The target is an (S)-ureidoglycine aminohydrolase cupin domain-containing protein from Gammaproteobacteria.

Target sequence: MSLDVTALVRFEGAATPAEHSTVAAERRVRGSGAQAVWNHYADASGQFFAGVWQGEVGAWRVHYTEHEFCHLLEGRVALHDEAGGSATFAAGDSFVIPAGFSGTWEVLEPARKLYAIFEPKAG

Starting minibinder sequence: MSRIERLMRELKEATEAFLRGELEDDEFIAIAEYLREQIKEELWRYAEELSPDILKKAQKLIFNPRDASAKDIAKSFKRILE

This is the structural model for those sequences.
Amino acid sequence: MSLDVTALVRFEGAATPAEHSTVAAERRVRGSGAQAVWNHYADASGQFFAGVWQGEVGAWRVHYTEHEFCHLLEGRVALHDEAGGSATFAAGDSFVIPAGFSGTWEVLEPARKLYAIFEPKAG
Amino acid sequence: MSRIERLMRELKEATEAFLRGELEDDEFIAIAEYLREQIKEELWRYAEELSPDILKKAQKLIFNPRDASAKDIAKSFKRILE
Repeated sequence: MSLDVTALVRFEGAATPAEHSTVAAERRVRGSGAQAVWNHYADASGQFFAGVWQGEVGAWRVHYTEHEFCHLLEGRVALHDEAGGSATFAAGDSFVIPAGFSGTWEVLEPARKLYAIFEPKAG
Repeated sequence: MSRIERLMRELKEATEAFLRGELEDDEFIAIAEYLREQIKEELWRYAEELSPDILKKAQKLIFNPRDASAKDIAKSFKRILE
């Protein structure tokens, strides 16, 4: 039995209310940690998610257990690893944060991104 | 009551205890992470057997924004589990 077009999910803000939060104080390096997420899609098994993220200027520590595709719509961000390396991304850039990455997520200019996340099952 | 429903009830109880001030931030986060991992395992095994309402709630519970404060996580859980 095939799905039809009504199963397609548009990324429309009114259809998915924003989830606002602040990053926990113990993880924050700089800024308020203010962020918002519109998680437009989750698959049945809860392994694949897709949506929009928005964040204010700041920086905070992160550790990824999922693979995350990002496409930056607005702003500038940087990822800093634990060995002093860093990479900076601007609007129009696409990148993947692989599972296992630990470091610091920095928002250099207020940012918005599309994301798709894959959570691998634990082995 | 199914296992995932029992896990959701436990998460609701922990959330309410935290909001009443009975748990510290780190205590609540540890409990929530443990219960969410168990809910993920139930989804991975049994998603096709769950009612649409339970499935949707479980999917929302396991996605909660990473790195959010305990207070924001609890508010989100309260909305999802009411």

All structures and effects on binding described here are computed predictions, not laboratory measurements.

Binder A47 rests on target A44, D67 forms a salt bridge with target R27, A68 grazes target S21 through A24, and D72 hydrogen-bonds to target T22. Which way does A47→S + D67→F + A68→L + D72→S shift affinity?

Downward, by prediction, so the starting design remains the incumbent. F67 trades the salt bridge for contact with target V62, L68 meets target S21, S47 keeps alanine's contact, and S72 loses one of two bonds to target T22. Lost polar contacts may outweigh the new packing, though no substitution is isolated.

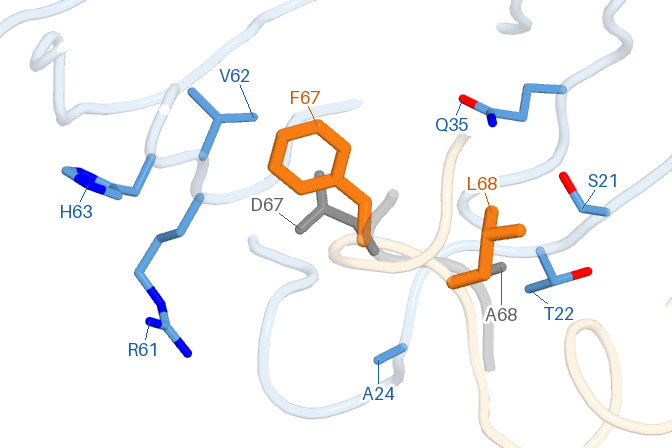
D67→F and A68→L near target S21, A24 and V62, with old side chains gray, new ones orange and target residues blue. Dashes in these pictures mark polar contacts in a single prediction; the text goes by what most predictions agree on, which may be fewer bonds.

Binder K40 only brushes target E119, while D67 pairs with target R27. Is K40→R + D67→Y bad news for binding?

No, good news: predicted binding rises, and this variant becomes the incumbent. Y67 keeps the backbone bond to target A24, lies against target R27 and V62, and hydrogen-bonds to the backbone of target H63. R40 stays marginal, so the tyrosine's ring and hydroxyl offer a plausible, unproven explanation.

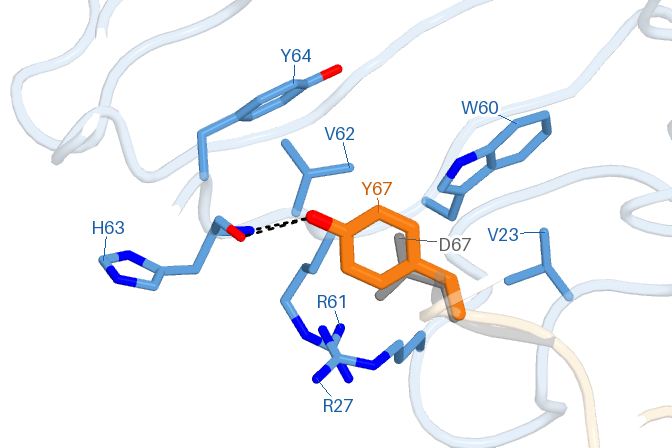
D67→Y beside target R27, V62 and H63.

Binder A68 skims the target from S21 to A24. Is binding lower or higher after A68→L alone?

Much lower, the model predicts. It finds no reliable placement for the binder, perhaps because leucine is too bulky for a loop running so close to the target.

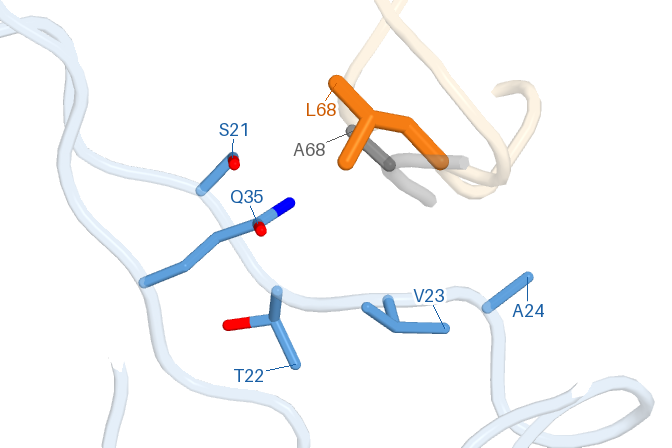
A68→L beside target S21 through A24.

Binder Q59 contacts target A42 and D43, Y67 contacts target R27, V62 and H63, and S76 and R79 both bond to target E19. Could you tell me whether Q59→M + Y67→Q + S76→H + R79→N improves or spoils binding?

It is expected to spoil it badly. No dependable complex emerges, and with several polar contacts disturbed together, the blame cannot be divided.

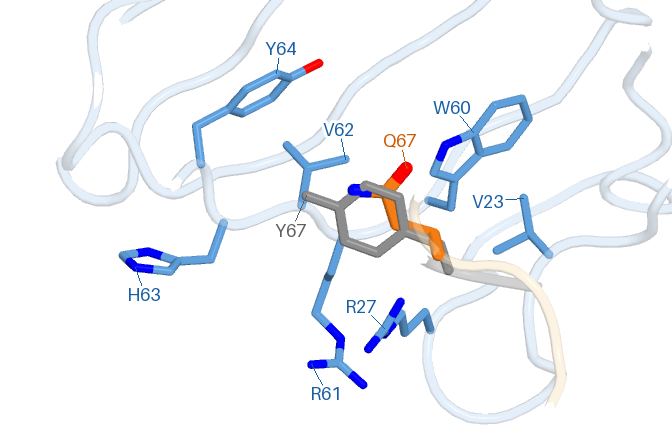
Y67→Q near target R27, V62 and H63.

Binder W44 touches target S45, Q47, K121 and A122, hydrogen-bonding to the S45 backbone. How would you characterise the effect of W44→Y?

Neutral: modelled binding is about the same, and the incumbent stays. Y44 loses the hydrogen bond but still covers target Q47 and K121, suggesting that a smaller aromatic ring does much of the job here.

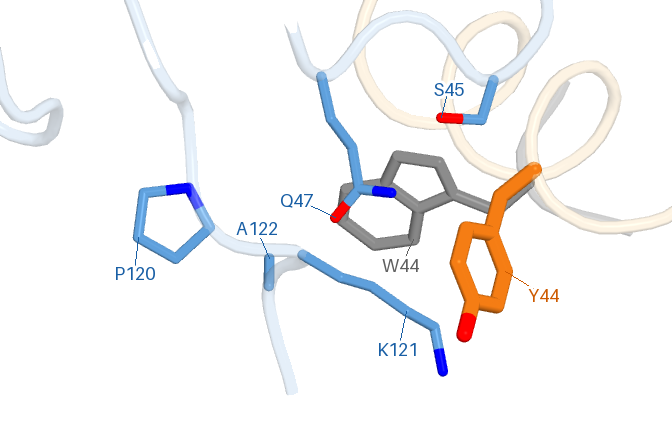
W44→Y beside target S45, Q47 and K121.

Binder R20, in the first helix, makes no lasting contact with the target. In which direction does R20→K move affinity?

Neither; predicted affinity is essentially unchanged, and the substitution is dropped. K20 keeps the charge and likewise stays off the target. Binder R66 gains bonds to target Q35 and E68 without evident benefit.

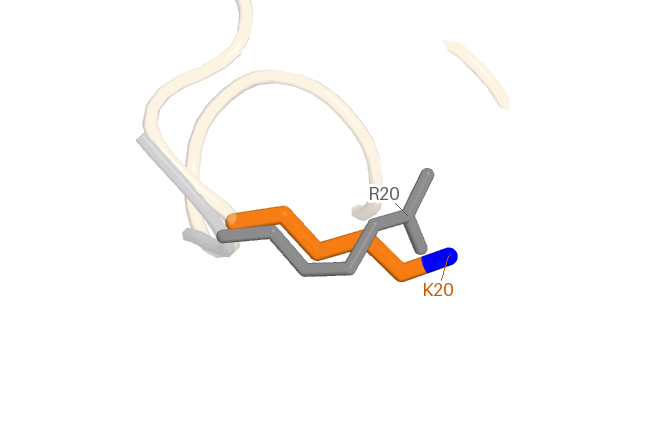
R20→K, with no target residue near enough to draw.

Binder W44 leans on target S45 and K121, and A68 lies lightly along target S21 through A24. Does W44→R + A68→L spell trouble?

Yes, predicted binding suffers greatly, with no trustworthy bound arrangement. The leucine already does this alone, so arginine's share is unknown.

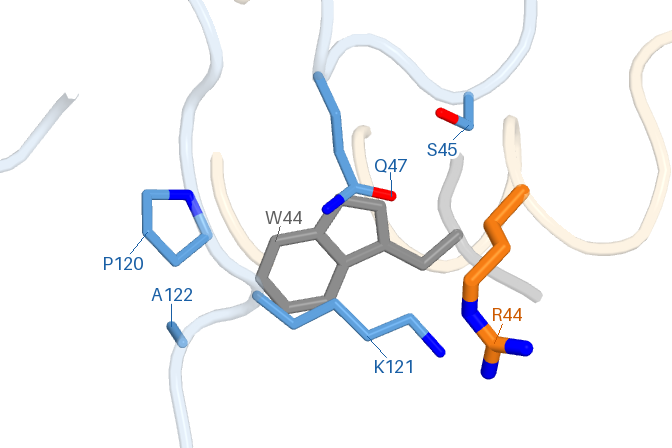
W44→R near target S45, Q47 and K121.

Binder R40 brushes target E119, A68 skims target S21 through A24, and Q59 and S76 hydrogen-bond to target D43 and E19 respectively. Is binding weaker or stronger after R40→H + Q59→N + A68→V + S76→L?

Far weaker in the prediction, which cannot place the binder with confidence. Valine may crowd the loop and asparagine may fall short of glutamine's reach, but neither is tested separately.

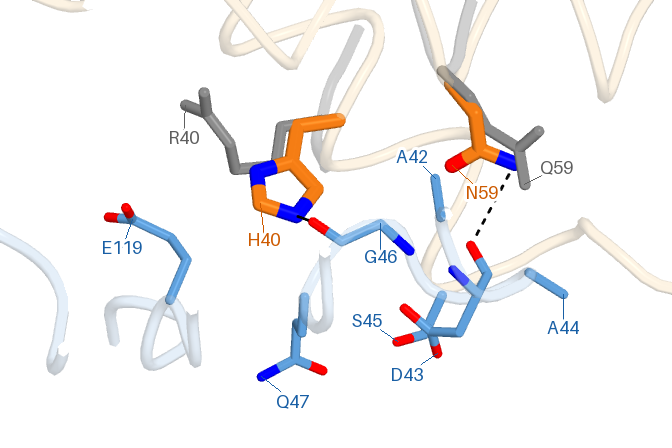
Q59→N and R40→H with target A42, D43 and E119.

Binder Y67 spans target R27, V62 and H63, and R79 makes a salt bridge with target E19. Would you say Y67→L + R79→M helps or harms binding?

It is predicted to harm it severely. L67 retains target A24 and R27 but loses V62 and H63, while M79 lets go of the target. Neither nonpolar side chain can replace the polar bond it removes, which probably matters.

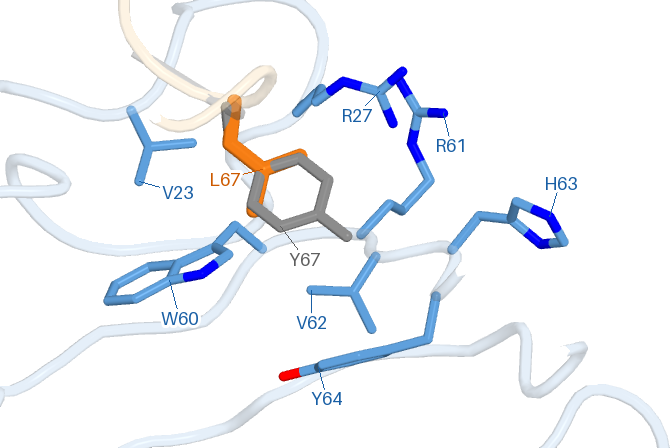
Y67→L beside target R27, V62 and H63.

Binder E37 grazes target A122, and I62 nestles against target G46 and F49. What is the effect of E37→I + I62→F?

Strongly unfavourable for computed binding. I37 has no stable contact, F62 hardly reaches isoleucine's partners, and binder A47 leaves target A44. The larger ring may fit poorly and shift the neighbouring helix.

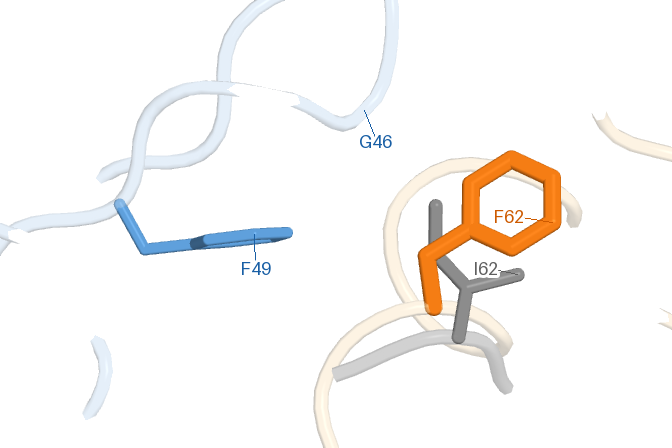
I62→F beside target G46 and F49.

Binder F63 sits among target V37, N39, F49 and Y115, while W44, Q59 and Y67 bond to the target backbone at S45, D43 and H63. Where does W44→T + Q59→F + F63→I + Y67→M send affinity?

Sharply downward, by prediction. No convincing complex forms, plausibly because three aromatic contacts disappear at once.

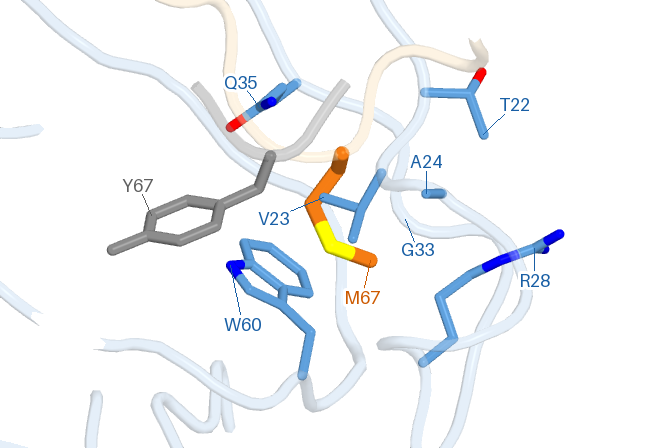
Y67→M, with the variant laid onto the earlier design's pose, near target V23, A24 and W60.

Binder Y67 lays its ring on target R27 and V62 and bonds to target H63. Plainly put, is Y67→S bad for binding?

Yes, modelled binding suffers. S67 keeps the backbone bond to target A24 and finds target V23 and the R61 backbone, but loses tyrosine's other contacts. A hydroxyl without the ring's reach and surface seems insufficient.

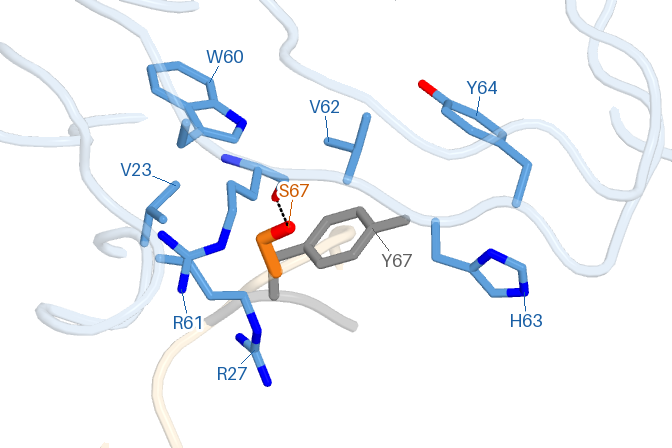
Y67→S beside target V23, R61 and V62.

Binder Y67 engages target R27, V62 and H63, and S76 hydrogen-bonds to target E19. Is binding lower or higher after Y67→I + S76→D?

Much lower, as computed, and the binder's position becomes uncertain. Isoleucine lacks both ring and hydroxyl, and aspartate may repel target E19.

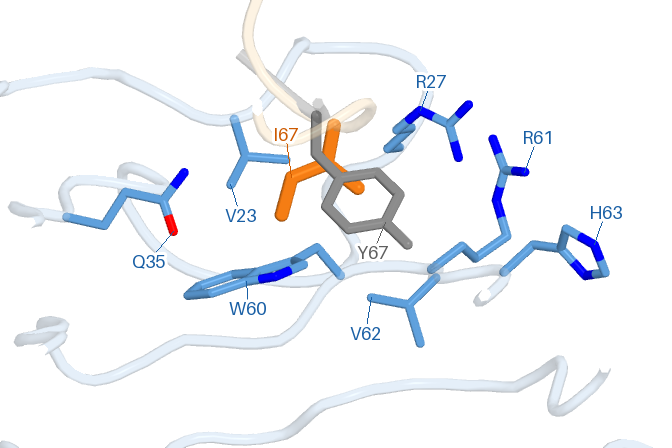
Y67→I near target R27, V62 and H63.

Binder S76, in the fourth helix, offers its hydroxyl to target E19. Could you let me know whether S76→I tends to improve or spoil binding?

It is predicted to improve it, giving a new incumbent. I76 loses the hydrogen bond and only grazes target E19. Binder R66 gains bonds to target Q35 and E68, but it also does so with the neutral R20→K, so the contacts do not explain the gain.

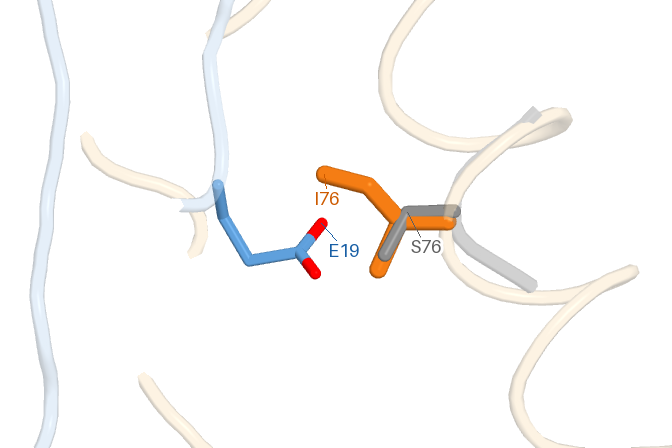
S76→I beside target E19.

Binder E37 brushes target A122, L43 rests on target S45, F63 covers the target patch around F49, and Y67 bonds to target H63. How does E37→R + L43→K + F63→I + Y67→F affect binding?

Very unfavourably, in the model. R37 forms a salt bridge with target E119, and K43 bonds to the backbone of target A44. However, I63 scarcely reaches its patch, F67 keeps its packing but loses the hydroxyl's bond, and binder W44 and L55 shed contacts. The added charges apparently cannot repay those losses.

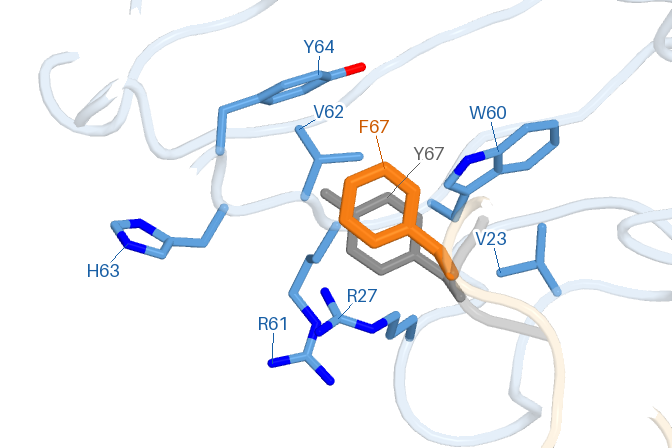
Y67→F beside target R27, V62, H63 and Y64.

In the incumbent carrying I76, binder W44 contacts target S45, Q47 and K121. Which way does W44→Y shift affinity now?

Downward; predicted affinity drops. Y44 again loses target S45, and this time binder R66 loses its bond to target Q35, although R40 settles against target E119. The same substitution was neutral earlier, so its effect seems to depend on context.

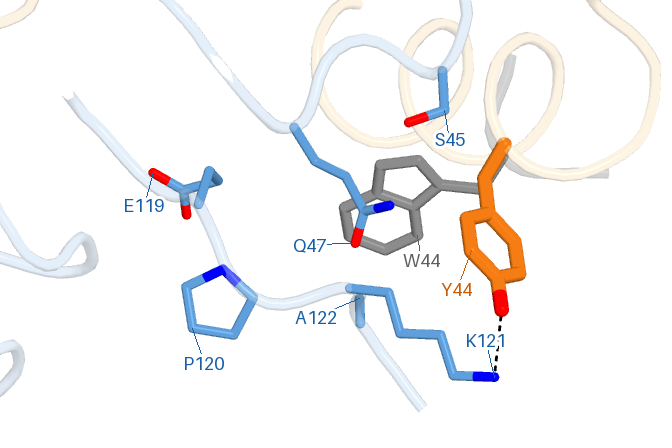
W44→Y near target S45, Q47 and K121.

Binder A30 has no regular target partner, W44 bonds to target S45, A47 touches target A44, and I62 meets target G46 and F49. Is A30→E + W44→Y + A47→G + I62→V bad news?

No, good news: predicted binding rises, and all four enter the incumbent. Y44 covers target Q47 and K121, G47 and V62 make only faint contact, and binder Q59 gains a bond to the backbone of target A42. Smaller side chains may let the helices settle differently. Since W44→Y alone hurts, its companions evidently matter, though which is unclear.

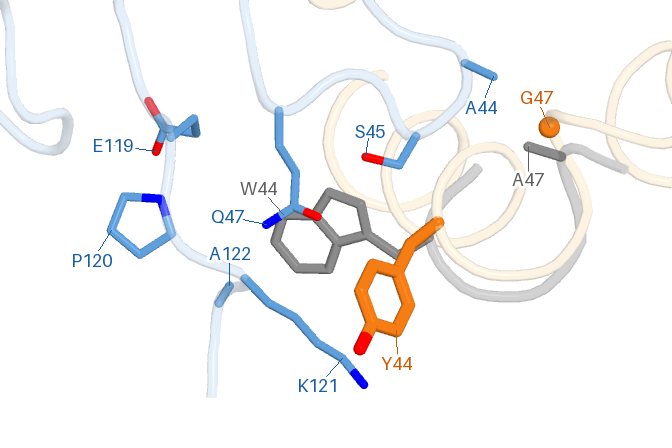
W44→Y and A47→G with target A44, Q47 and K121.

Binder F63 lies against target V37, N39, F49 and Y115, and R66 forms salt bridges with target E66 and E68. Is binding lower or higher after F63→S + R66→D?

Far lower, by prediction, so the incumbent stands. S63 bonds to target N39 and touches F49 but loses V37 and Y115, while D66 brings a negative charge near target E66. Lost packing and repulsion probably both contribute.

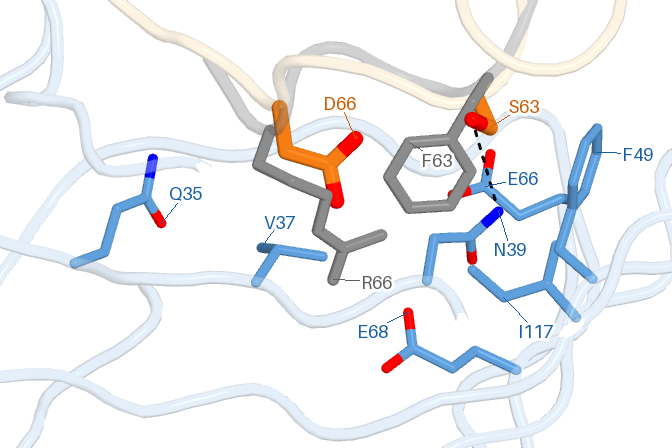
R66→D and F63→S with target N39, F49, E66 and E68.

The best design carries A30→E + K40→R + W44→Y + A47→G + I62→V + D67→Y + S76→I. It has a confidently modelled interface and is predicted to bind far better than the start.

Final sequence: MSRIERLMRELKEATEAFLRGELEDDEFIEIAEYLREQIREELYRYGEELSPDILKKAQKLVFNPRYASAKDIAKIFKRILE

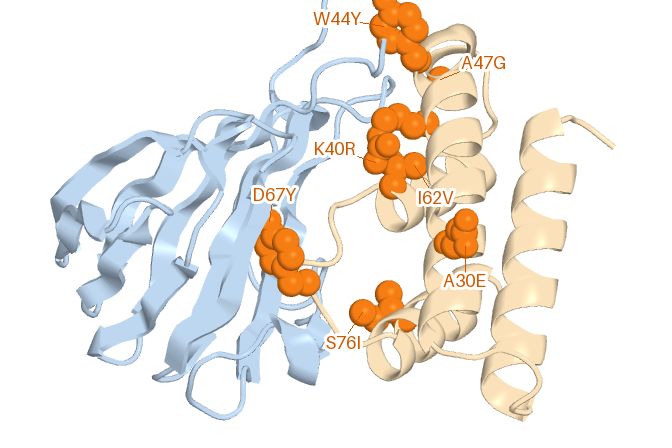
The whole final complex, with the target pale blue, the binder pale orange and side chains that differ from the start as orange spheres.

What, then, does this target want from a binder?

The predictions favor a binder loop with phenylalanine at 63 on the largely hydrophobic target patch of V37, N39, F49 and Y115, arginine at 66 facing acidic target E66 and E68, and tyrosine at 67 reaching target R27, V62 and H63. A small alanine at 68 sits between the backbone bonds that binder Y67 and S69 make to target A24 and T22. Single substitutions support the choices at 67 and 68; the evidence for 63 and 66 comes from combinations.

On the binder's helices, they favor Q59 bonding to the target backbone at A42 and D43, an aromatic ring at 44 against target Q47 and K121, and nonpolar I76 with positive R79 at target E19. The smaller Y44, G47 and V62 are favored as a set, together with E30. The predictions argue against enlarging binder position 68 or replacing Y67 and, less directly, against a ring at 62, losing the ring at 63, or putting acidic side chains opposite the target's glutamates.